# A minibinder on the helical face of a periplasmic heavy metal sensor

The binder covered a largely helical surface on a periplasmic heavy metal sensor from a Verrucomicrobiota bacterium, where nonpolar side chains lay among charged residues and loops. All structures and binding outcomes were computational estimates, and none was measured.

Target sequence: MGSAKDEMRRNRDPRRFFSNTPDRWQSEMKLTPDQAQKIRPILQQIDDELTNLRALDLRETEGILSRGEDRINAILTPEQRPRLHQTFEQRRQRVRDWLGVNDQEKQP

Starting binder, 89 residues: GLIRFKDVRTVEDIIRFAEERYPRGAEIIRRLLRRSPKGRELIEELIDYYNRLAEENPGMSEREVFQQLMRTLIAYVFFNDDYLPEPAQ

The binder's helix 2 lay against target W98 and L99. Helix 4 reached from target L56 to a hydrophobic patch around L65, F88 and V95. Helix 3 met the target loop containing P14, and the binder's tail ran past target R91, R94 and D97. Each mutant was compared with its parent, the best design up to that point.

## The rim and the tail

R35K+Y76Q, compared with the parent, was predicted to preserve affinity. Binder K35 gave up arginine's salt bridge to target D97, while Q76 stayed against target F18 and added a hydrogen bond to the F17 backbone. The changes may have offset each other, or both may have mattered little.

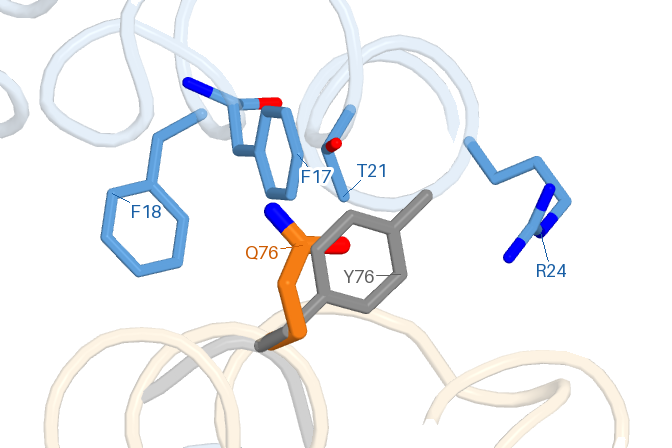
Y76Q near target F17 and F18, with the old side chain gray, the new one orange and target residues blue. Only one of the repeated predictions is pictured each time, with dashes for its possible hydrogen bonds; some don't hold up in repeat predictions, and the text doesn't count them.

Benchmarked against the parent, Y76M+P87H ranked about equally for predicted binding. Methionine at binder position 76 rested on target P14 and F17 instead of F18, plausibly trading one nonpolar contact for another. Binder P87 had only grazed the target, and histidine found no lasting partner.

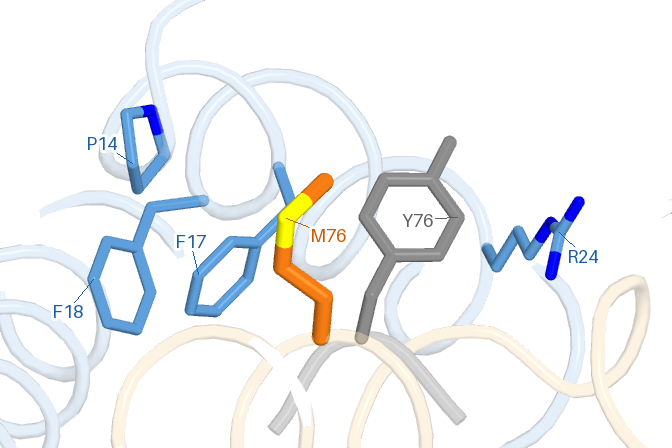
Y76M beside target P14, F17 and F18.

The computed outcome of A88G was no real change in binding. The backbone hydrogen bond from binder position 88 to target D97 disappeared, as it had in both earlier mutants, suggesting that it contributed little.

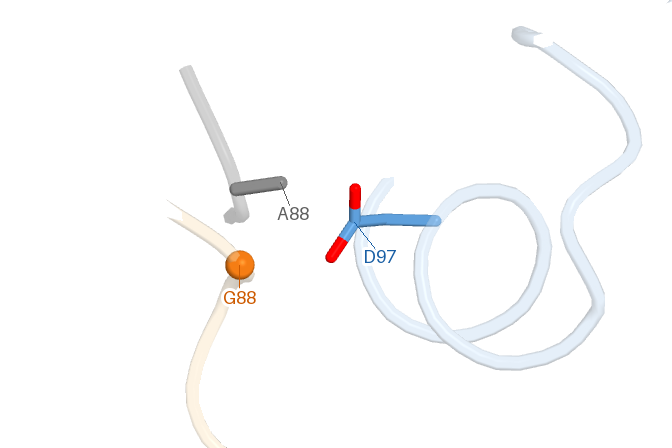
A88G next to target D97.

The Y50H mutant was expected to bind about as strongly as the parent. Binder Y50 had leaned on target P14, whereas the smaller histidine made no stable contact. That packing appeared dispensable, and the starting design remained the parent.

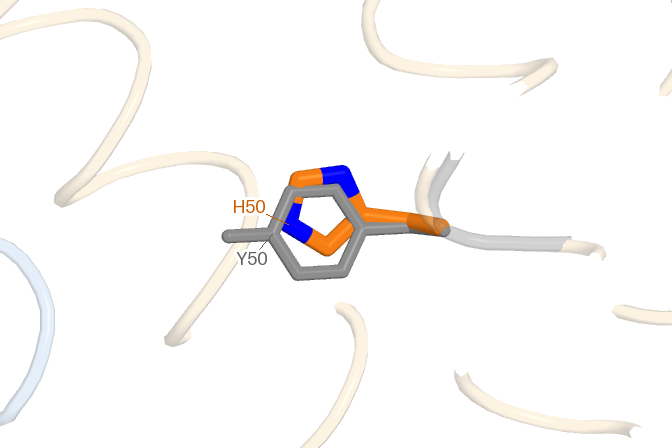
Y50H, with the old binder overlaid on the new pose.

## Around target W98 and the neighboring hydrophobic patch

I74L+L84Y was predicted to enhance affinity greatly. Binder I74 had touched target L56, W98 and L99; leucine, which branches farther from the backbone, reached L50, L56, T61, V95 and W98. Binder Y84 kept the old contact with target R94, spread onto D97 and W98, and hydrogen-bonded to D97. A ring bearing a hydroxyl plausibly suited this partly charged, partly aromatic surface. The comparison did not separate the edits, and both were carried forward.

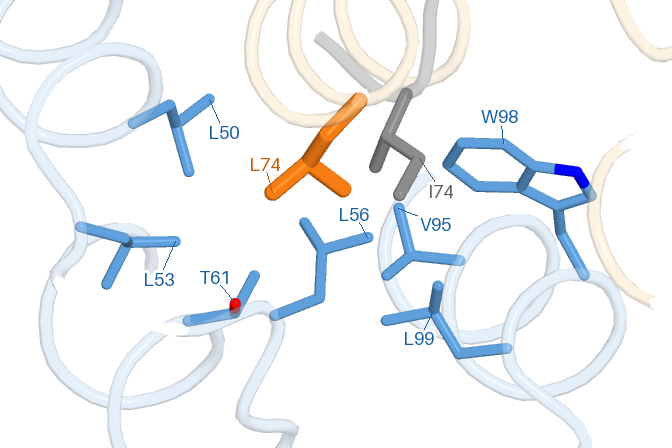
I74L among target L50, L56, T61, V95 and W98.

Against this new parent, R31N+L46R ranked lower for predicted binding. Binder R31 had lain along target W98, hydrogen-bonded to its backbone and formed a salt bridge with D103. The short, neutral asparagine kept none of these firmly, while binder position 46 remained marginal. The pose shifted and binder Y84 lost target D97. Losing arginine's reach and charge was a likely, though unisolated, cause.

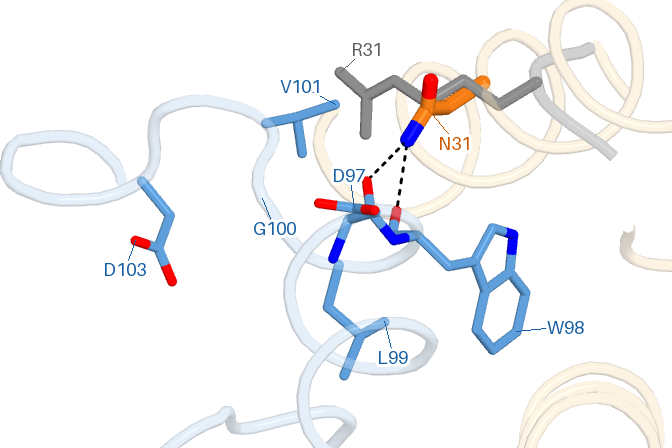
R31N near target D97, W98 and D103.

The modelled outcome of R35E+Y50I+F78L was a large loss of binding. Binder F78 had nestled against target W25, L50, L65 and F88, all of which leucine missed in the altered pose. Binder E35 reversed the charge that had paired with target D97, and position 50 had little contact before or after. Poorer hydrophobic filling and the broken salt bridge could both have contributed.

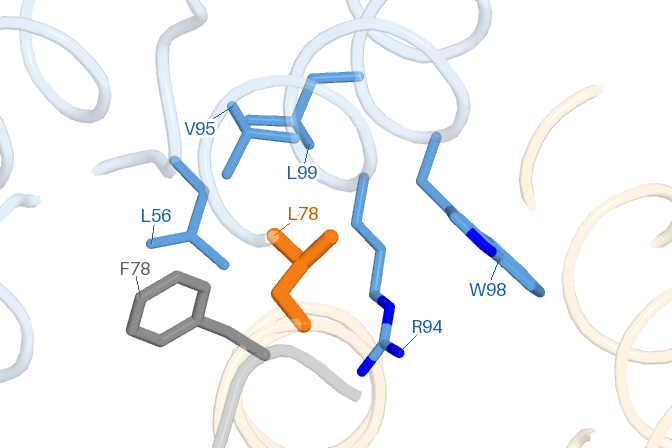
F78L near target R94, V95 and W98, with the old binder overlaid on the new pose.

The E56P mutant was predicted to bind about as strongly as the parent and was not kept. Neither residue at this helix 3 position held a contact with the target. Proline often disrupts helices, but no net cost was apparent here.

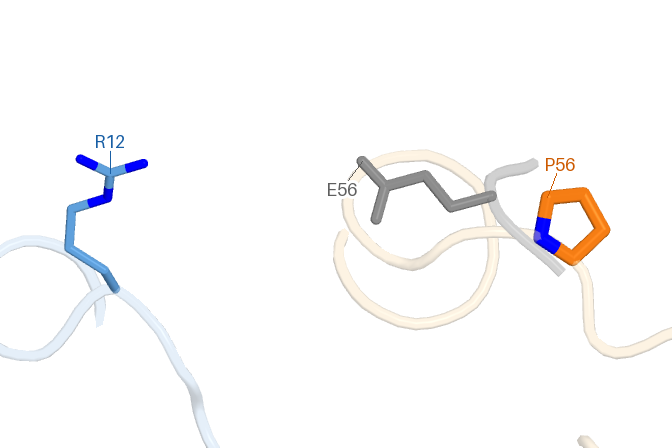
E56P with target R12.

## Helix 4 and its flanking contacts

R71A+Y84L, compared with the parent, was predicted to reduce affinity sharply. The edits removed binder R71, which had hydrogen-bonded to the backbone of target T51 and L53, and the tyrosine spanning target R94, D97 and W98. The mutant could not be placed reliably on the target, so no new contacts could explain the loss.

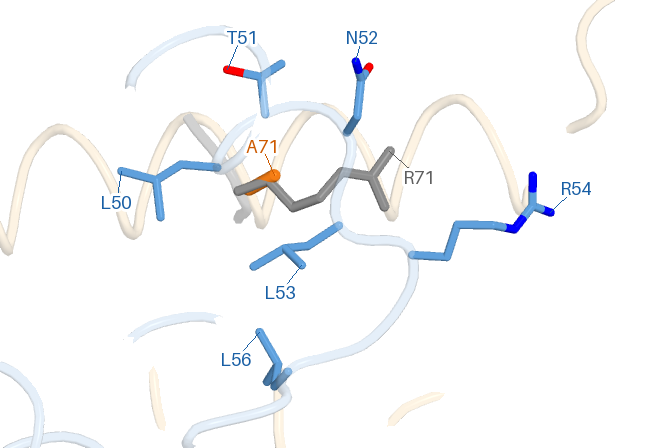
R71A beside target T51, N52 and L53.

Benchmarked against the parent, A75K+Y76L+V77E ranked far lower for computed binding. Binder A75 had sat against target L50, Y76 against F17, and V77 against R94 and W98. Again the binding geometry was uncertain. Placing charges at two small, packed positions may have been costly, since charged groups resist losing their surrounding water.

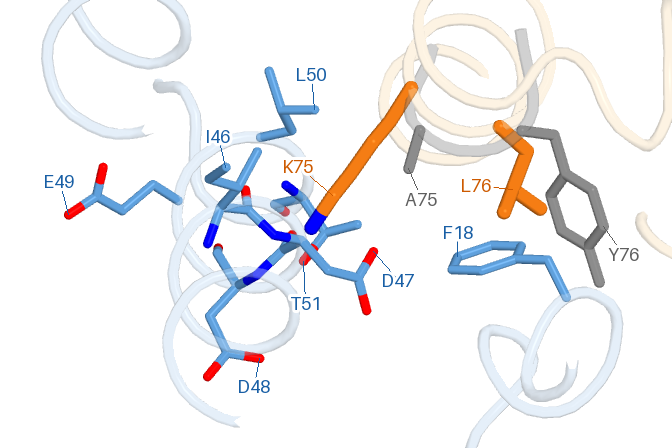
A75K and Y76L near target F18, D47 and L50, with the mutant overlaid on the parent's pose.

The predicted outcome of L73Y+F79D+Y84F was a large loss of binding. Binder F79 had covered target F18, L43 and I46; aspartate instead made a hydrogen bond to target T21 and a salt bridge to R91. Binder Y73 lost target W98, and F84, lacking the hydroxyl, lost D97. The pose moved, and the new polar links apparently could not repay these losses.

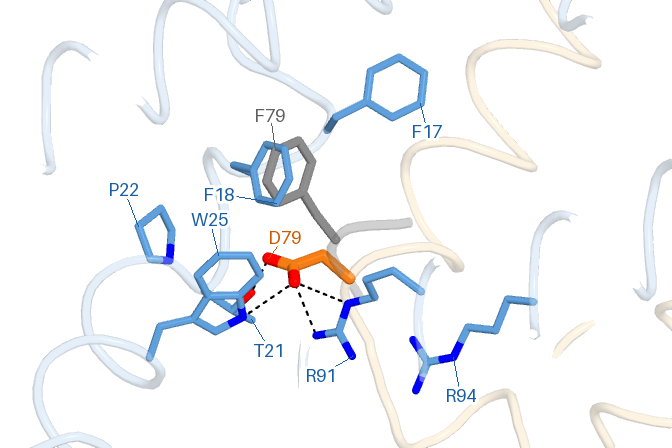
F79D among target F18, T21 and R91.

The R31V+L74I+V77F mutant was expected to bind far more weakly than the parent. Binder V31 still touched target W98 but lacked arginine's polar bonds, I74 retained only target L56, and F77 had no persistent contact in the shifted pose. The ring may have been too bulky for valine's place beside target R94 and W98, although any of the edits could have contributed.

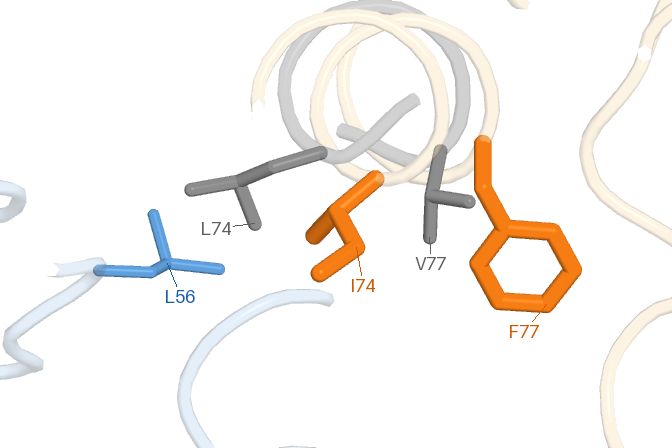
L74I and V77F with target L56, the old binder overlaid on the new pose.

R71A alone was predicted to enhance affinity, and it was carried forward. Alanine kept a contact with target T51 but surrendered arginine's hydrogen bonds, so the contacts did not explain the gain. Perhaps immobilizing a long, charged side chain had cost more than those bonds returned. This design differed from the much lower-ranked R71A+Y84L only at binder position 84, which showed the predicted value of tyrosine over leucine there.

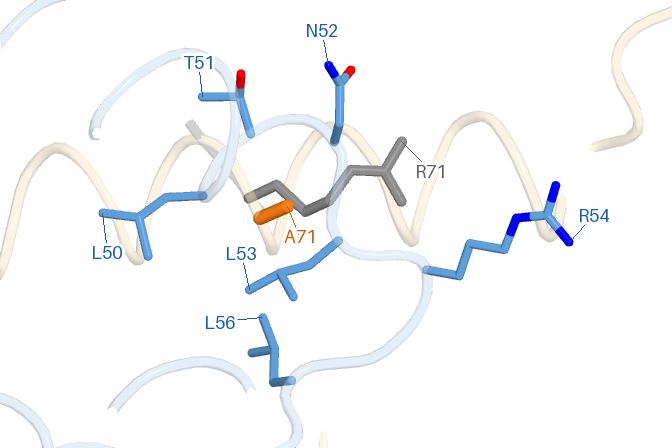
R71A near target L50, T51 and L53.

Set against the updated parent, L73W+D81E ranked far lower for modelled binding. Binder W73 lost leucine's contact with target W98, as tyrosine had, hinting that large rings fitted poorly there. Binder D81 had formed salt bridges with target R24, R91 and R94, but the longer glutamate kept only R94. As the pose changed, binder I28 also left target W98 and L99.

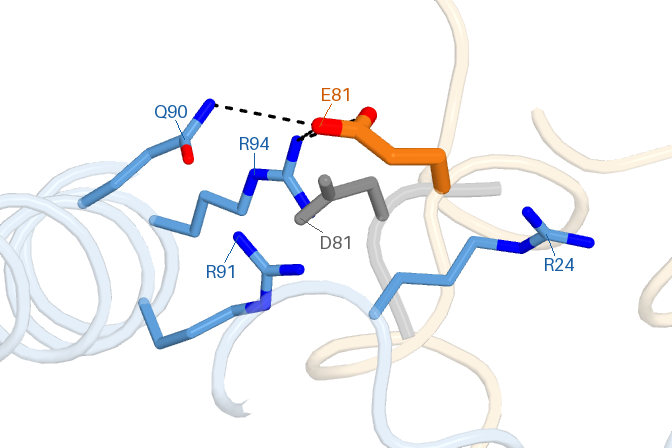
D81E near target R24, R91 and R94.

The computed outcome of M70V+F78I was a steep loss of binding. The shorter binder V70 no longer reached target L56. Binder I78 kept its backbone hydrogen bonds but lost target L50, L65 and F88, part of which binder F79 took over in a shifted pose. Together with the mutant containing F78L, this suggested that the patch favored a broad aromatic ring at position 78.

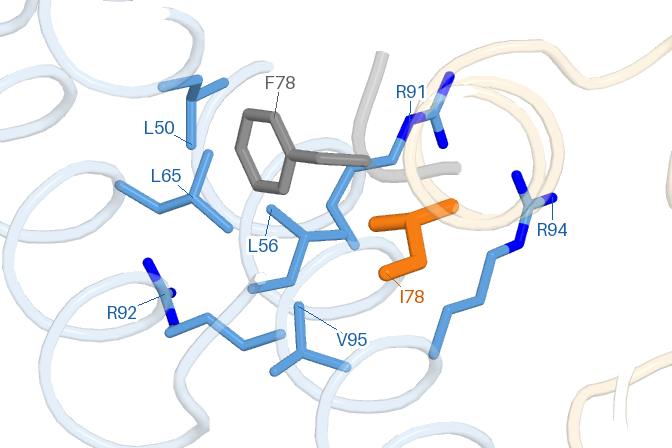
F78I among target L50, L65, R91 and V95.

## The helix 2 edge and the target loops

The R31Y+Q67W mutant was predicted to bind far more weakly than the parent. Binder Y31 lay against target D97, W98 and V101, but lacked the hydrogen bond to W98 and the salt bridge to D103. Binder position 67 moved from target R54 to A55 and L56. Every mutant replacing binder R31 had fared worse, which pointed to its polar bonds, though it was never edited alone.

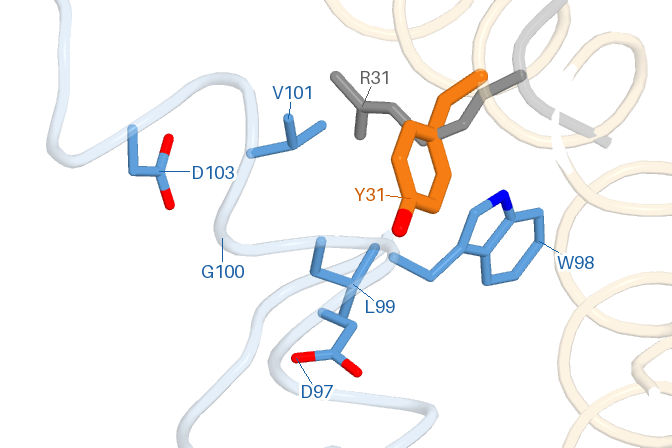
R31Y beside target D97, W98, V101 and D103.

L74F+Y76F, compared with the parent, was expected to reduce affinity greatly. Binder F74 touched target L99 in place of W98, and F76 lost tyrosine's hydrogen bonds to the backbone of target P14 and R15. The binder shifted, and helix 2 lost its hydrogen bonds to target W98. Crowding at position 74 seemed plausible, since earlier replacements of binder Y76 had been tolerated, albeit in a different parent.

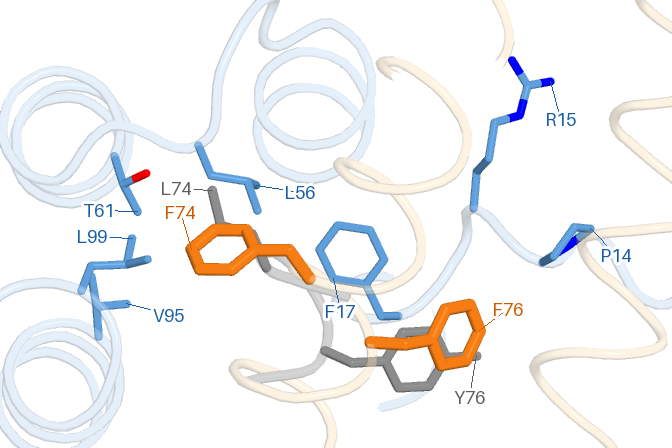
L74F and Y76F with target P14, F17, L56, V95 and L99.

Benchmarked against the parent, I28Q+Y49Q+Q67I ranked higher for predicted binding, and all three edits were kept. Binder Q28 preserved isoleucine's contacts with target W98 and L99 and added a hydrogen bond to the L99 backbone. Binder Q49 touched target M8 as well as P14, and I67 stayed against target R54. An amide may have suited the exposed backbone at the end of the target helix, but no edit could be credited individually.

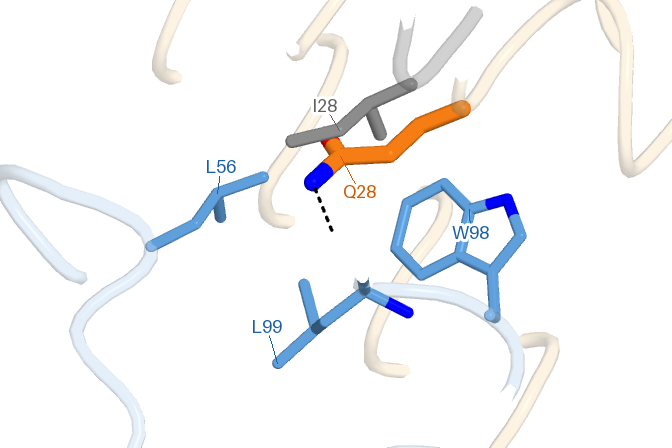
I28Q near target L56, W98 and L99.

## The whole interface

The best design carried I28Q+Y49Q+Q67I+R71A+I74L+L84Y. It ranked far above the start for predicted binding, and its interface was modelled with confidence.

Final binder: GLIRFKDVRTVEDIIRFAEERYPRGAEQIRRLLRRSPKGRELIEELIDQYNRLAEENPGMSEREVFIQLMATLLAYVFFNDDYYPEPAQ

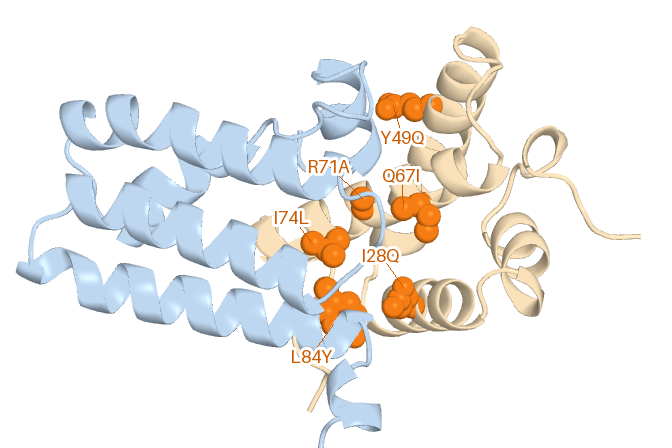
The final complex, with the target pale blue, the binder pale orange and side chains that differ from the start as orange spheres.

The predictions favored a binder that surrounded target W98 and filled the adjoining hydrophobic surface. On helix 4, that meant leucine at 73 and 74, phenylalanine at 78 and 79, and small nonpolar residues at 71, 75 and 77. Around this core they favored polar groups with the right reach: binder Y84 for target D97, R31 for target W98 and D103, Q28 for the target L99 backbone, and D81 for target R91 and R94. Of these preferences, only A71 and Y84 were isolated; the rest were inferred from combined edits.

Binder positions 50, 56, 87 and 88 tolerated change. The predictions argued against combinations that put large rings at 73, 74 or 77, charges at 75, 77 or 79, or aliphatic residues at 78 or 84, and against those that removed arginine at 31.